Student: The target is a fascin-like domain-containing protein from Bdelloidea, possibly just one domain of it. Its sequence is: MYDSYSNQDFDPSDQYYIKAFHGRYIAAHPDGLLVTDDDDIKHHDIQWRIIPCDNNRVALQIVKHQKYLSTEDHGTVRCFDDNVNNDSLWEMKQLENGKYAFRSCYGRWLNATGMTDDNPPETQPHLFANKEHHHQHAQFDVIPVKQ

The starting design is a 69-residue minibinder: MKIKTPEYEAEPYKDFFRFRFDVGKGRYRYILFPYEAEDEEEAKRKLKEAAKSVLRLRKRVLKYYEENR

What is the site like?

Tutor: It is a surface of strands and loops. Target L33, F80 and F128 offer nonpolar patches, among polar H74 and T76 and acidic D31 and E122. The binder meets it mainly through a strand containing positions 29 to 34 and a helix containing 57 to 65. All structures and binding effects here are computed predictions, not experimental findings.

Student: Each trial starts from the best design so far, the parent sequence. Is the swap L57->M beneficial for engaging the target?

Tutor: Yes, the predicted benefit is large, and M57 enters the parent sequence. Both leucine and methionine rest against target F80 from this helix position. The flexible, unbranched methionine might fit the ring better in this setting, but the contacts don't explain so large a gain.

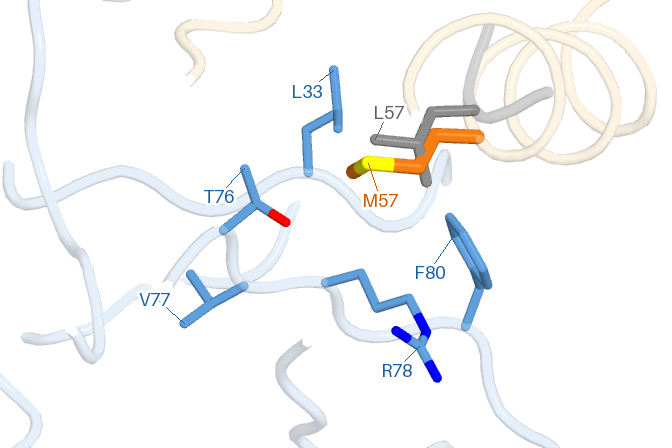
L57->M near target T76, R78 and F80, with the old side chain gray, the new one orange and target residues blue. Throughout, dashed lines are the polar contacts of just the one model drawn; only those that persist from model to model count as bonds in the text.

Student: Does Y30->A bind more tightly or more loosely than the parent sequence?

Tutor: Far more loosely, by prediction, so Y30 stays. This strand tyrosine lies against target E122 and T123, while alanine reaches only T123. Target T76 also trades contact with binder F33 for binder M57. The ring may supply both surface coverage and support for its own strand, which a methyl group cannot match.

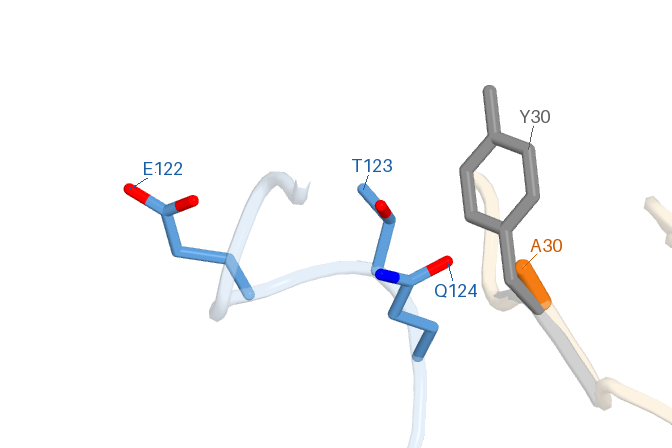
Y30->A beside target E122, T123 and Q124.

Student: Would you keep P12->A/R60->K/Y64->W or drop it?

Tutor: Keep it; predicted binding improves, and all three swaps carry forward. On the helix, W64 retains tyrosine's contacts with target P30 and D31, and its larger ring adds target H29. K60 still leans on target F80, losing arginine's hydrogen bond to that backbone but also its closeness to positively charged target K67. Position 12 has no lasting target contact either way. Elsewhere, binder R18 gains a salt bridge to target E122 and contact with T123, and binder P34 meets target G75. Broader packing and less repulsion may both help, but no swap can be credited alone.

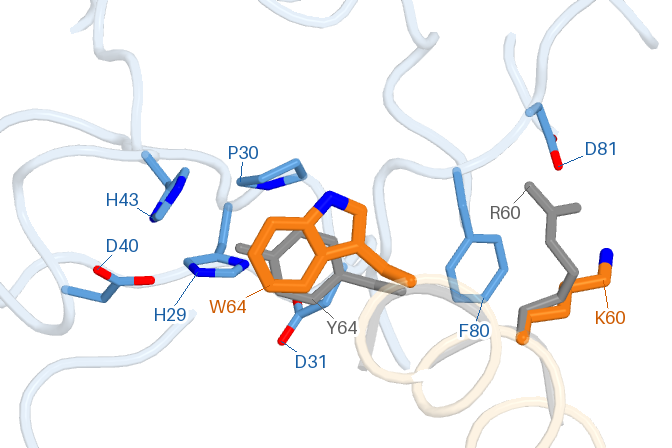
Y64->W and R60->K with target H29, P30, D31 and F80.

Student: Can Y65->H be regarded as beneficial?

Tutor: No, it is predicted to be inconsequential, and Y65 remains. Histidine, like tyrosine, touches target D31 from the helix and hydrogen-bonds to it, so either polar ring seems adequate. The salt bridge from binder R56 to target E72 disappears without evident cost.

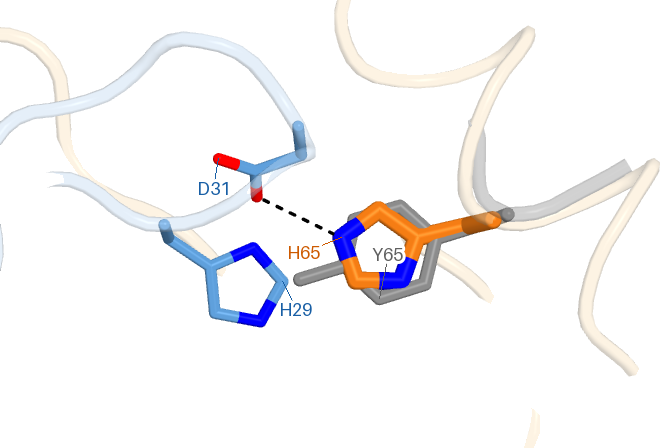
Y65->H beside target H29 and D31.

Student: Is binding tighter or looser with P34->L?

Tutor: Much looser in the prediction, so proline stays. From the binder strand it nestles against target G75, T76, F128 and N130. Leucine keeps only F128 and N130, while binder F16 loses target F128 and binder F33 loses target T76. Proline's compact ring and restricted backbone probably seat this whole stretch.

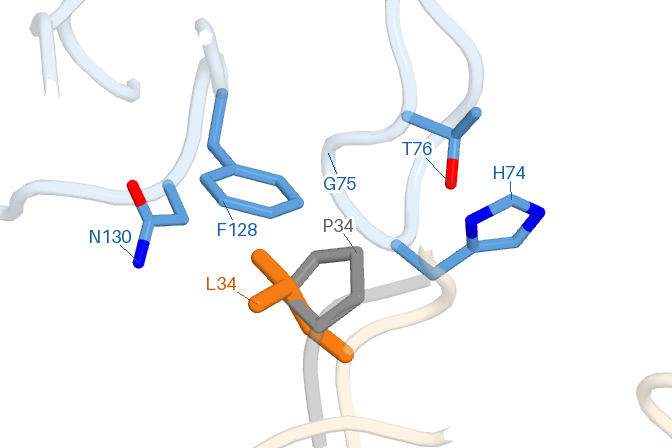
P34->L among target G75, T76, F128 and N130.

Student: Is I31->V/L32->H/F33->L one to keep or drop?

Tutor: Either way; predicted binding hardly shifts, and the parent sequence stands. Binder V31 still touches target L33, and the new leucine at binder 33 retains target H74 and T76. At 32, leucine's packing on target T123, H126 and F128 gives way to histidine's on Q124, P125 and F128, with a hydrogen bond to the T123 backbone and another from its own backbone to T76. Binder F16 and Y30 gain contacts while R18 and M57 lose some, so the changes may cancel.

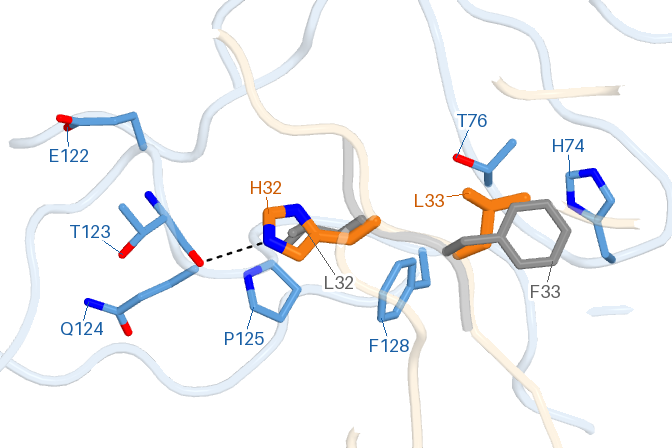
L32->H and F33->L with target H74, T76, T123, P125 and F128.

Student: Does R29->H/P34->S/R56->H benefit engagement?

Tutor: No, it is predicted to be highly detrimental and is discarded. In the parent sequence, strand residue R29 forms a salt bridge with target D31 and touches target L33, helix residue R56 pairs with target E72, and P34 sits by target G75 and F128. The variant cannot be placed reliably, so its contacts are unknown. Shorter, mostly neutral histidines would probably weaken both bridges, and serine lacks proline's rigidity, but the blame can't be divided.

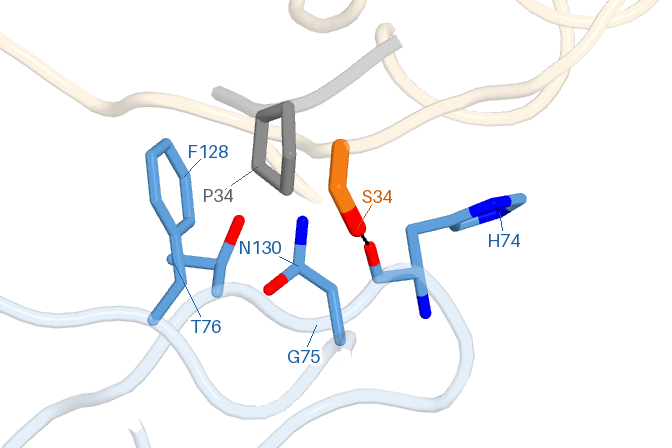
P34->S with target G75, T76, F128 and N130.

Student: Would Y30->E/L32->F/Y65->D hold the target more tightly or more loosely?

Tutor: More loosely, as modelled, so it isn't adopted. F32 keeps leucine's partners. E30 loses tyrosine's packing on target E122 and only grazes target L33, while D65 gives up the hydrogen bond and packing with target D31. Placing acids where the binder faces acids plausibly causes repulsion, though neither swap is tested alone.

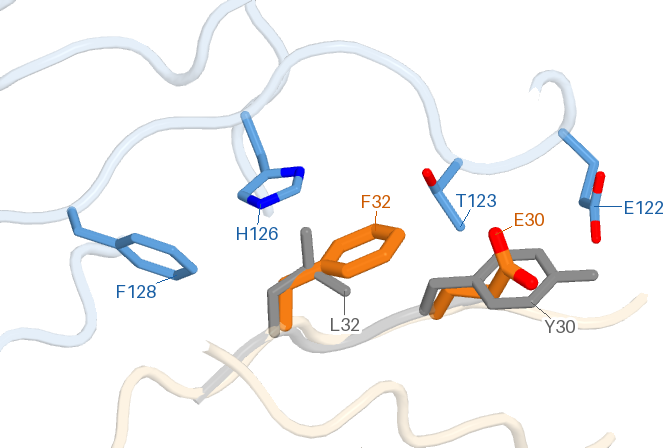
L32->F and Y30->E near target E122, T123, H126 and F128.

Student: Would you keep or drop L32->Q?

Tutor: Either would do; expected binding is about the same, and L32 stays. Glutamine covers target T123, H126 and F128 as leucine does, adding hydrogen bonds to H126 and the T123 backbone. Binder R18 and Y30 both lose target E122, perhaps offsetting those bonds. That also suggests Y30's value goes beyond touching E122.

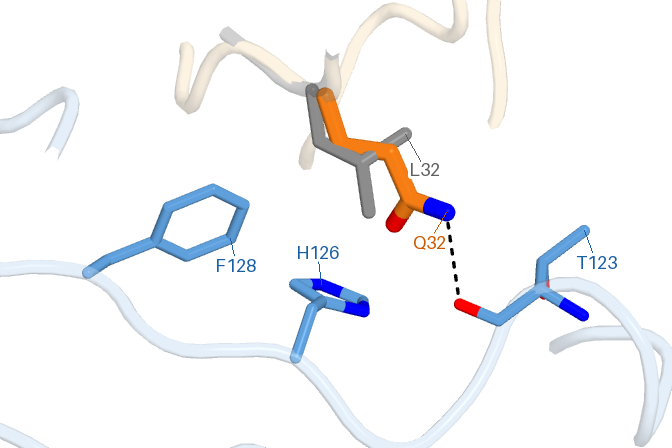
L32->Q beside target T123, H126 and F128.

Student: Can F33->V be counted as beneficial?

Tutor: Yes, it improves predicted binding and joins the parent sequence. Phenylalanine touches target H74 and T76, valine only H74. However, the backbone of binder L32 now hydrogen-bonds to target T76, binder P34 reaches target H74, and binder R29 reaches target H29. A small, beta-branched residue suits a strand and may let this one settle closer.

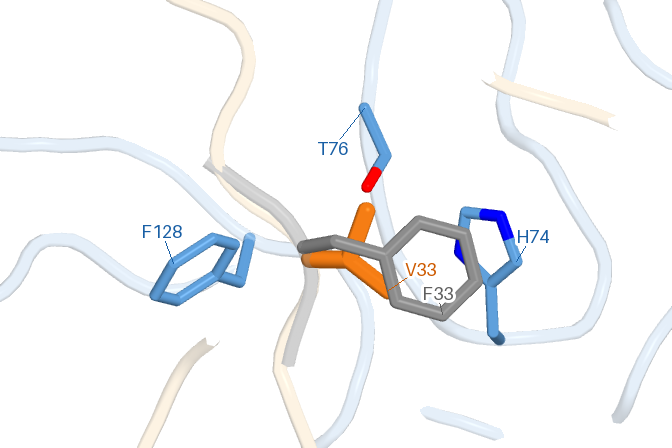
F33->V near target H74, T76 and F128.

Student: Does R29->K/L32->A/S53->V tighten or loosen binding?

Tutor: Neither; it is predicted to bind about as well, so the parent sequence is unchanged. K29 loses target H29 but preserves the salt bridge to target D31 and contact with L33. A32 keeps the backbone bond to target T76 and packing on F128, exchanging T123 and H126 for P125. On the helix, V53 replaces serine's hydrogen bond to target H74 with packing on E72 and H74. Contacts also shift around binder Y13, F16 and Y30. Retaining the charge and the backbone bond may be enough.

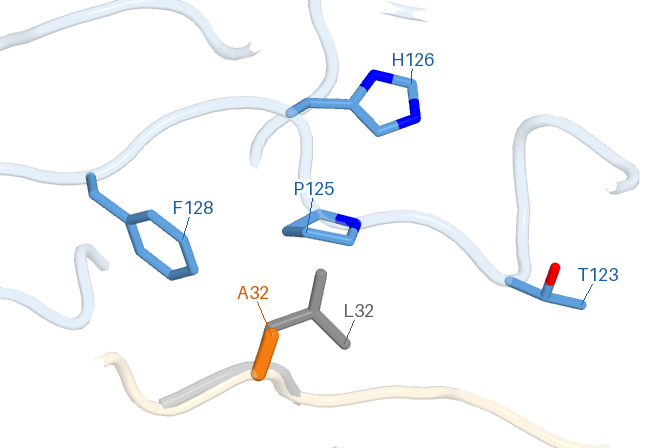
L32->A with target T123, P125, H126 and F128.

Student: Should V33->Y be kept or dropped?

Tutor: Drop it; predicted binding suffers. Tyrosine keeps valine's contact with target H74, adds a hydrogen bond to it and touches T76. Yet the contacts that arrived with valine vanish, including the backbone bond from binder L32 to target T76, and binder P34 shifts from target H74 to T76. A bulky ring seems to gain contacts at its neighbors' expense.

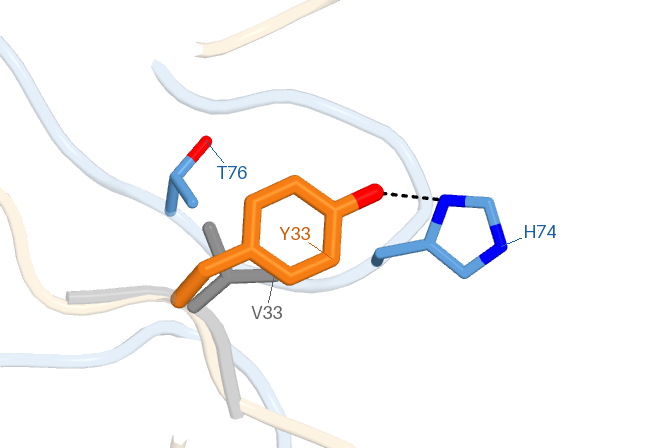
V33->Y beside target H74 and T76.

Student: Is W64->K beneficial for engaging the target?

Tutor: No, it is detrimental in the prediction, and W64 stays. Lysine still reaches target P30 and D31 but not H29. Binder R29 also loses target H29, and binder M57 loses target R78. Although a positive charge near target D31 looks attractive, no salt bridge from lysine appears, and this patch seems to prefer a broad ring.

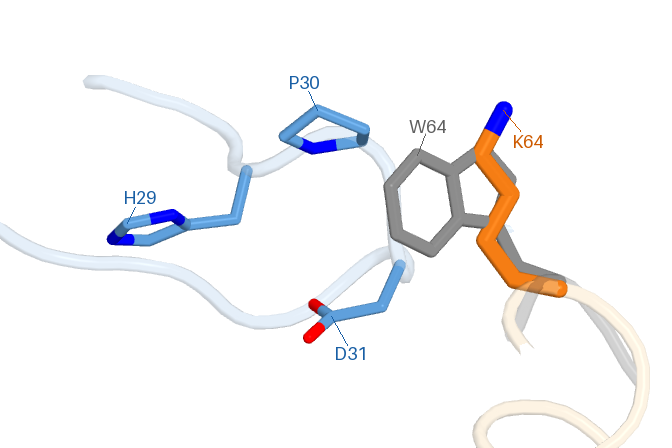
W64->K near target H29, P30 and D31.

Student: Does the L32->N variant bind more tightly or more loosely?

Tutor: Neither; computed binding is similar, and leucine remains. Asparagine retains the backbone bond to target T76 and contact with F128, trading T123 and H126 for P125 and a hydrogen bond to the Q124 backbone. Binder Y13 loses target P120, binder F16 moves from target N119 and T123 to P125, and binder R18 and Y30 make new contacts with T123. This region apparently accommodates quite different side chains.

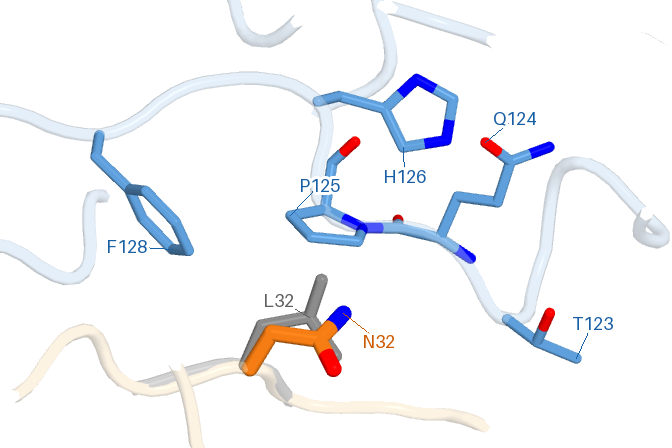
L32->N among target T123, Q124, P125, H126 and F128.

Student: Would you keep P34->Y or drop it?

Tutor: Drop it; predicted binding suffers greatly. Tyrosine holds target F128 and N130 but loses proline's contacts with H74 and G75. Binder Y13 lets go of target P120, and binder F16 of target N119 and T123. As with leucine, a larger side chain seems unable to reproduce proline's close fit.

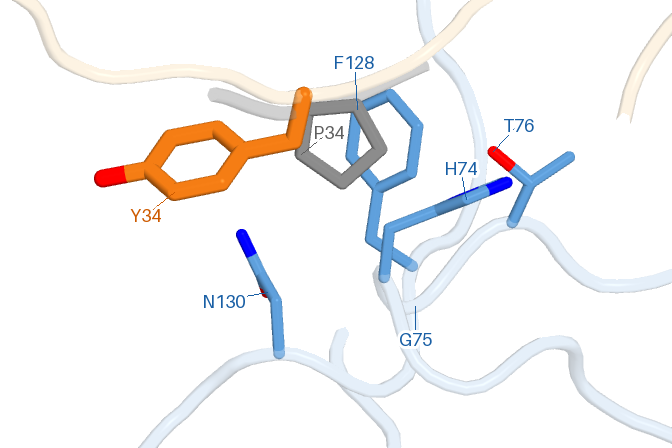
P34->Y among target H74, G75, F128 and N130.

Student: Can M57->L be regarded as beneficial?

Tutor: No, it is predicted to make little difference, so M57 stays. Methionine touches target E72, T76, R78 and F80, and leucine only E72 and F80. This reverses the first trial's swap without undoing its large gain. The swaps adopted since may make methionine less important, but the contacts don't settle it.

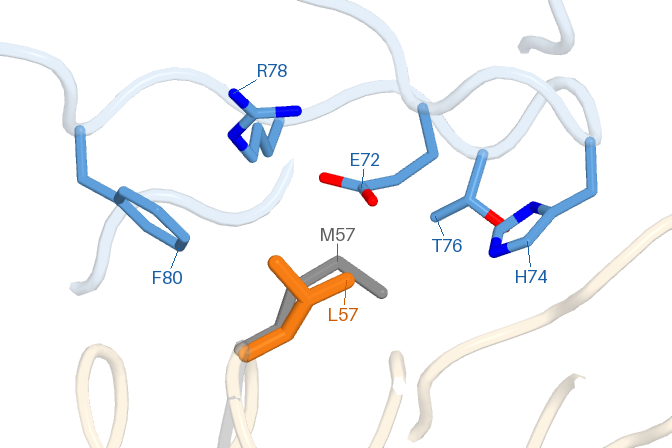
M57->L with target E72, T76, R78 and F80.

Student: Which design is best overall?

Tutor: The one carrying P12->A/F33->V/L57->M/R60->K/Y64->W, predicted to bind far better than the start, with a confidently modelled interface. Its sequence is: MKIKTPEYEAEAYKDFFRFRFDVGKGRYRYILVPYEAEDEEEAKRKLKEAAKSVLRMRKKVLKWYEENR

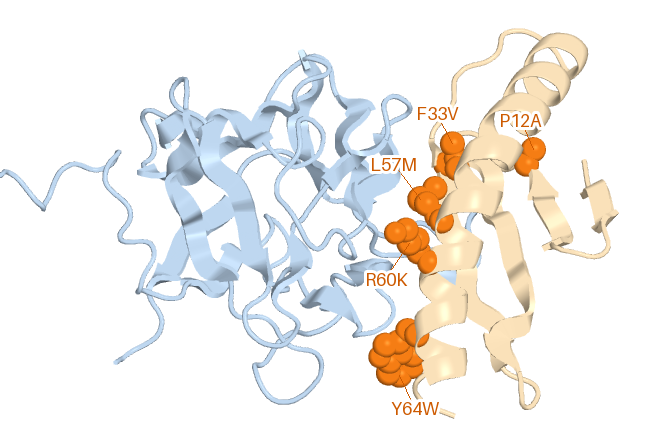
The whole final complex, with the target pale blue, the binder pale orange and side chains that differ from the start as orange spheres.

Student: What does this target want from a binder?

Tutor: Along the binder strand, the predictions favor proline at 34 against target G75 and F128, compact valine at 33 beside target H74, and tyrosine at 30 near target E122. A positive residue at 29 suits target D31, and an aliphatic one at 31 suits target L33. Position 32 tolerates varied side chains, and its bond to target T76 comes from the backbone.

On the helix, they favor a broad aromatic at 64 over target H29 and P30, and a hydrogen-bonding ring at 65 for target D31. Methionine at 57 suits target F80, though leucine does about as well in the final setting, and R56 complements target E72. They argue against replacing P34, shrinking Y30 to alanine, an aromatic at 33 or lysine at 64. Less certainly, since those swaps come in groups, they disfavor acids at 30 and 65 and losing the positive charges at 29 and 56.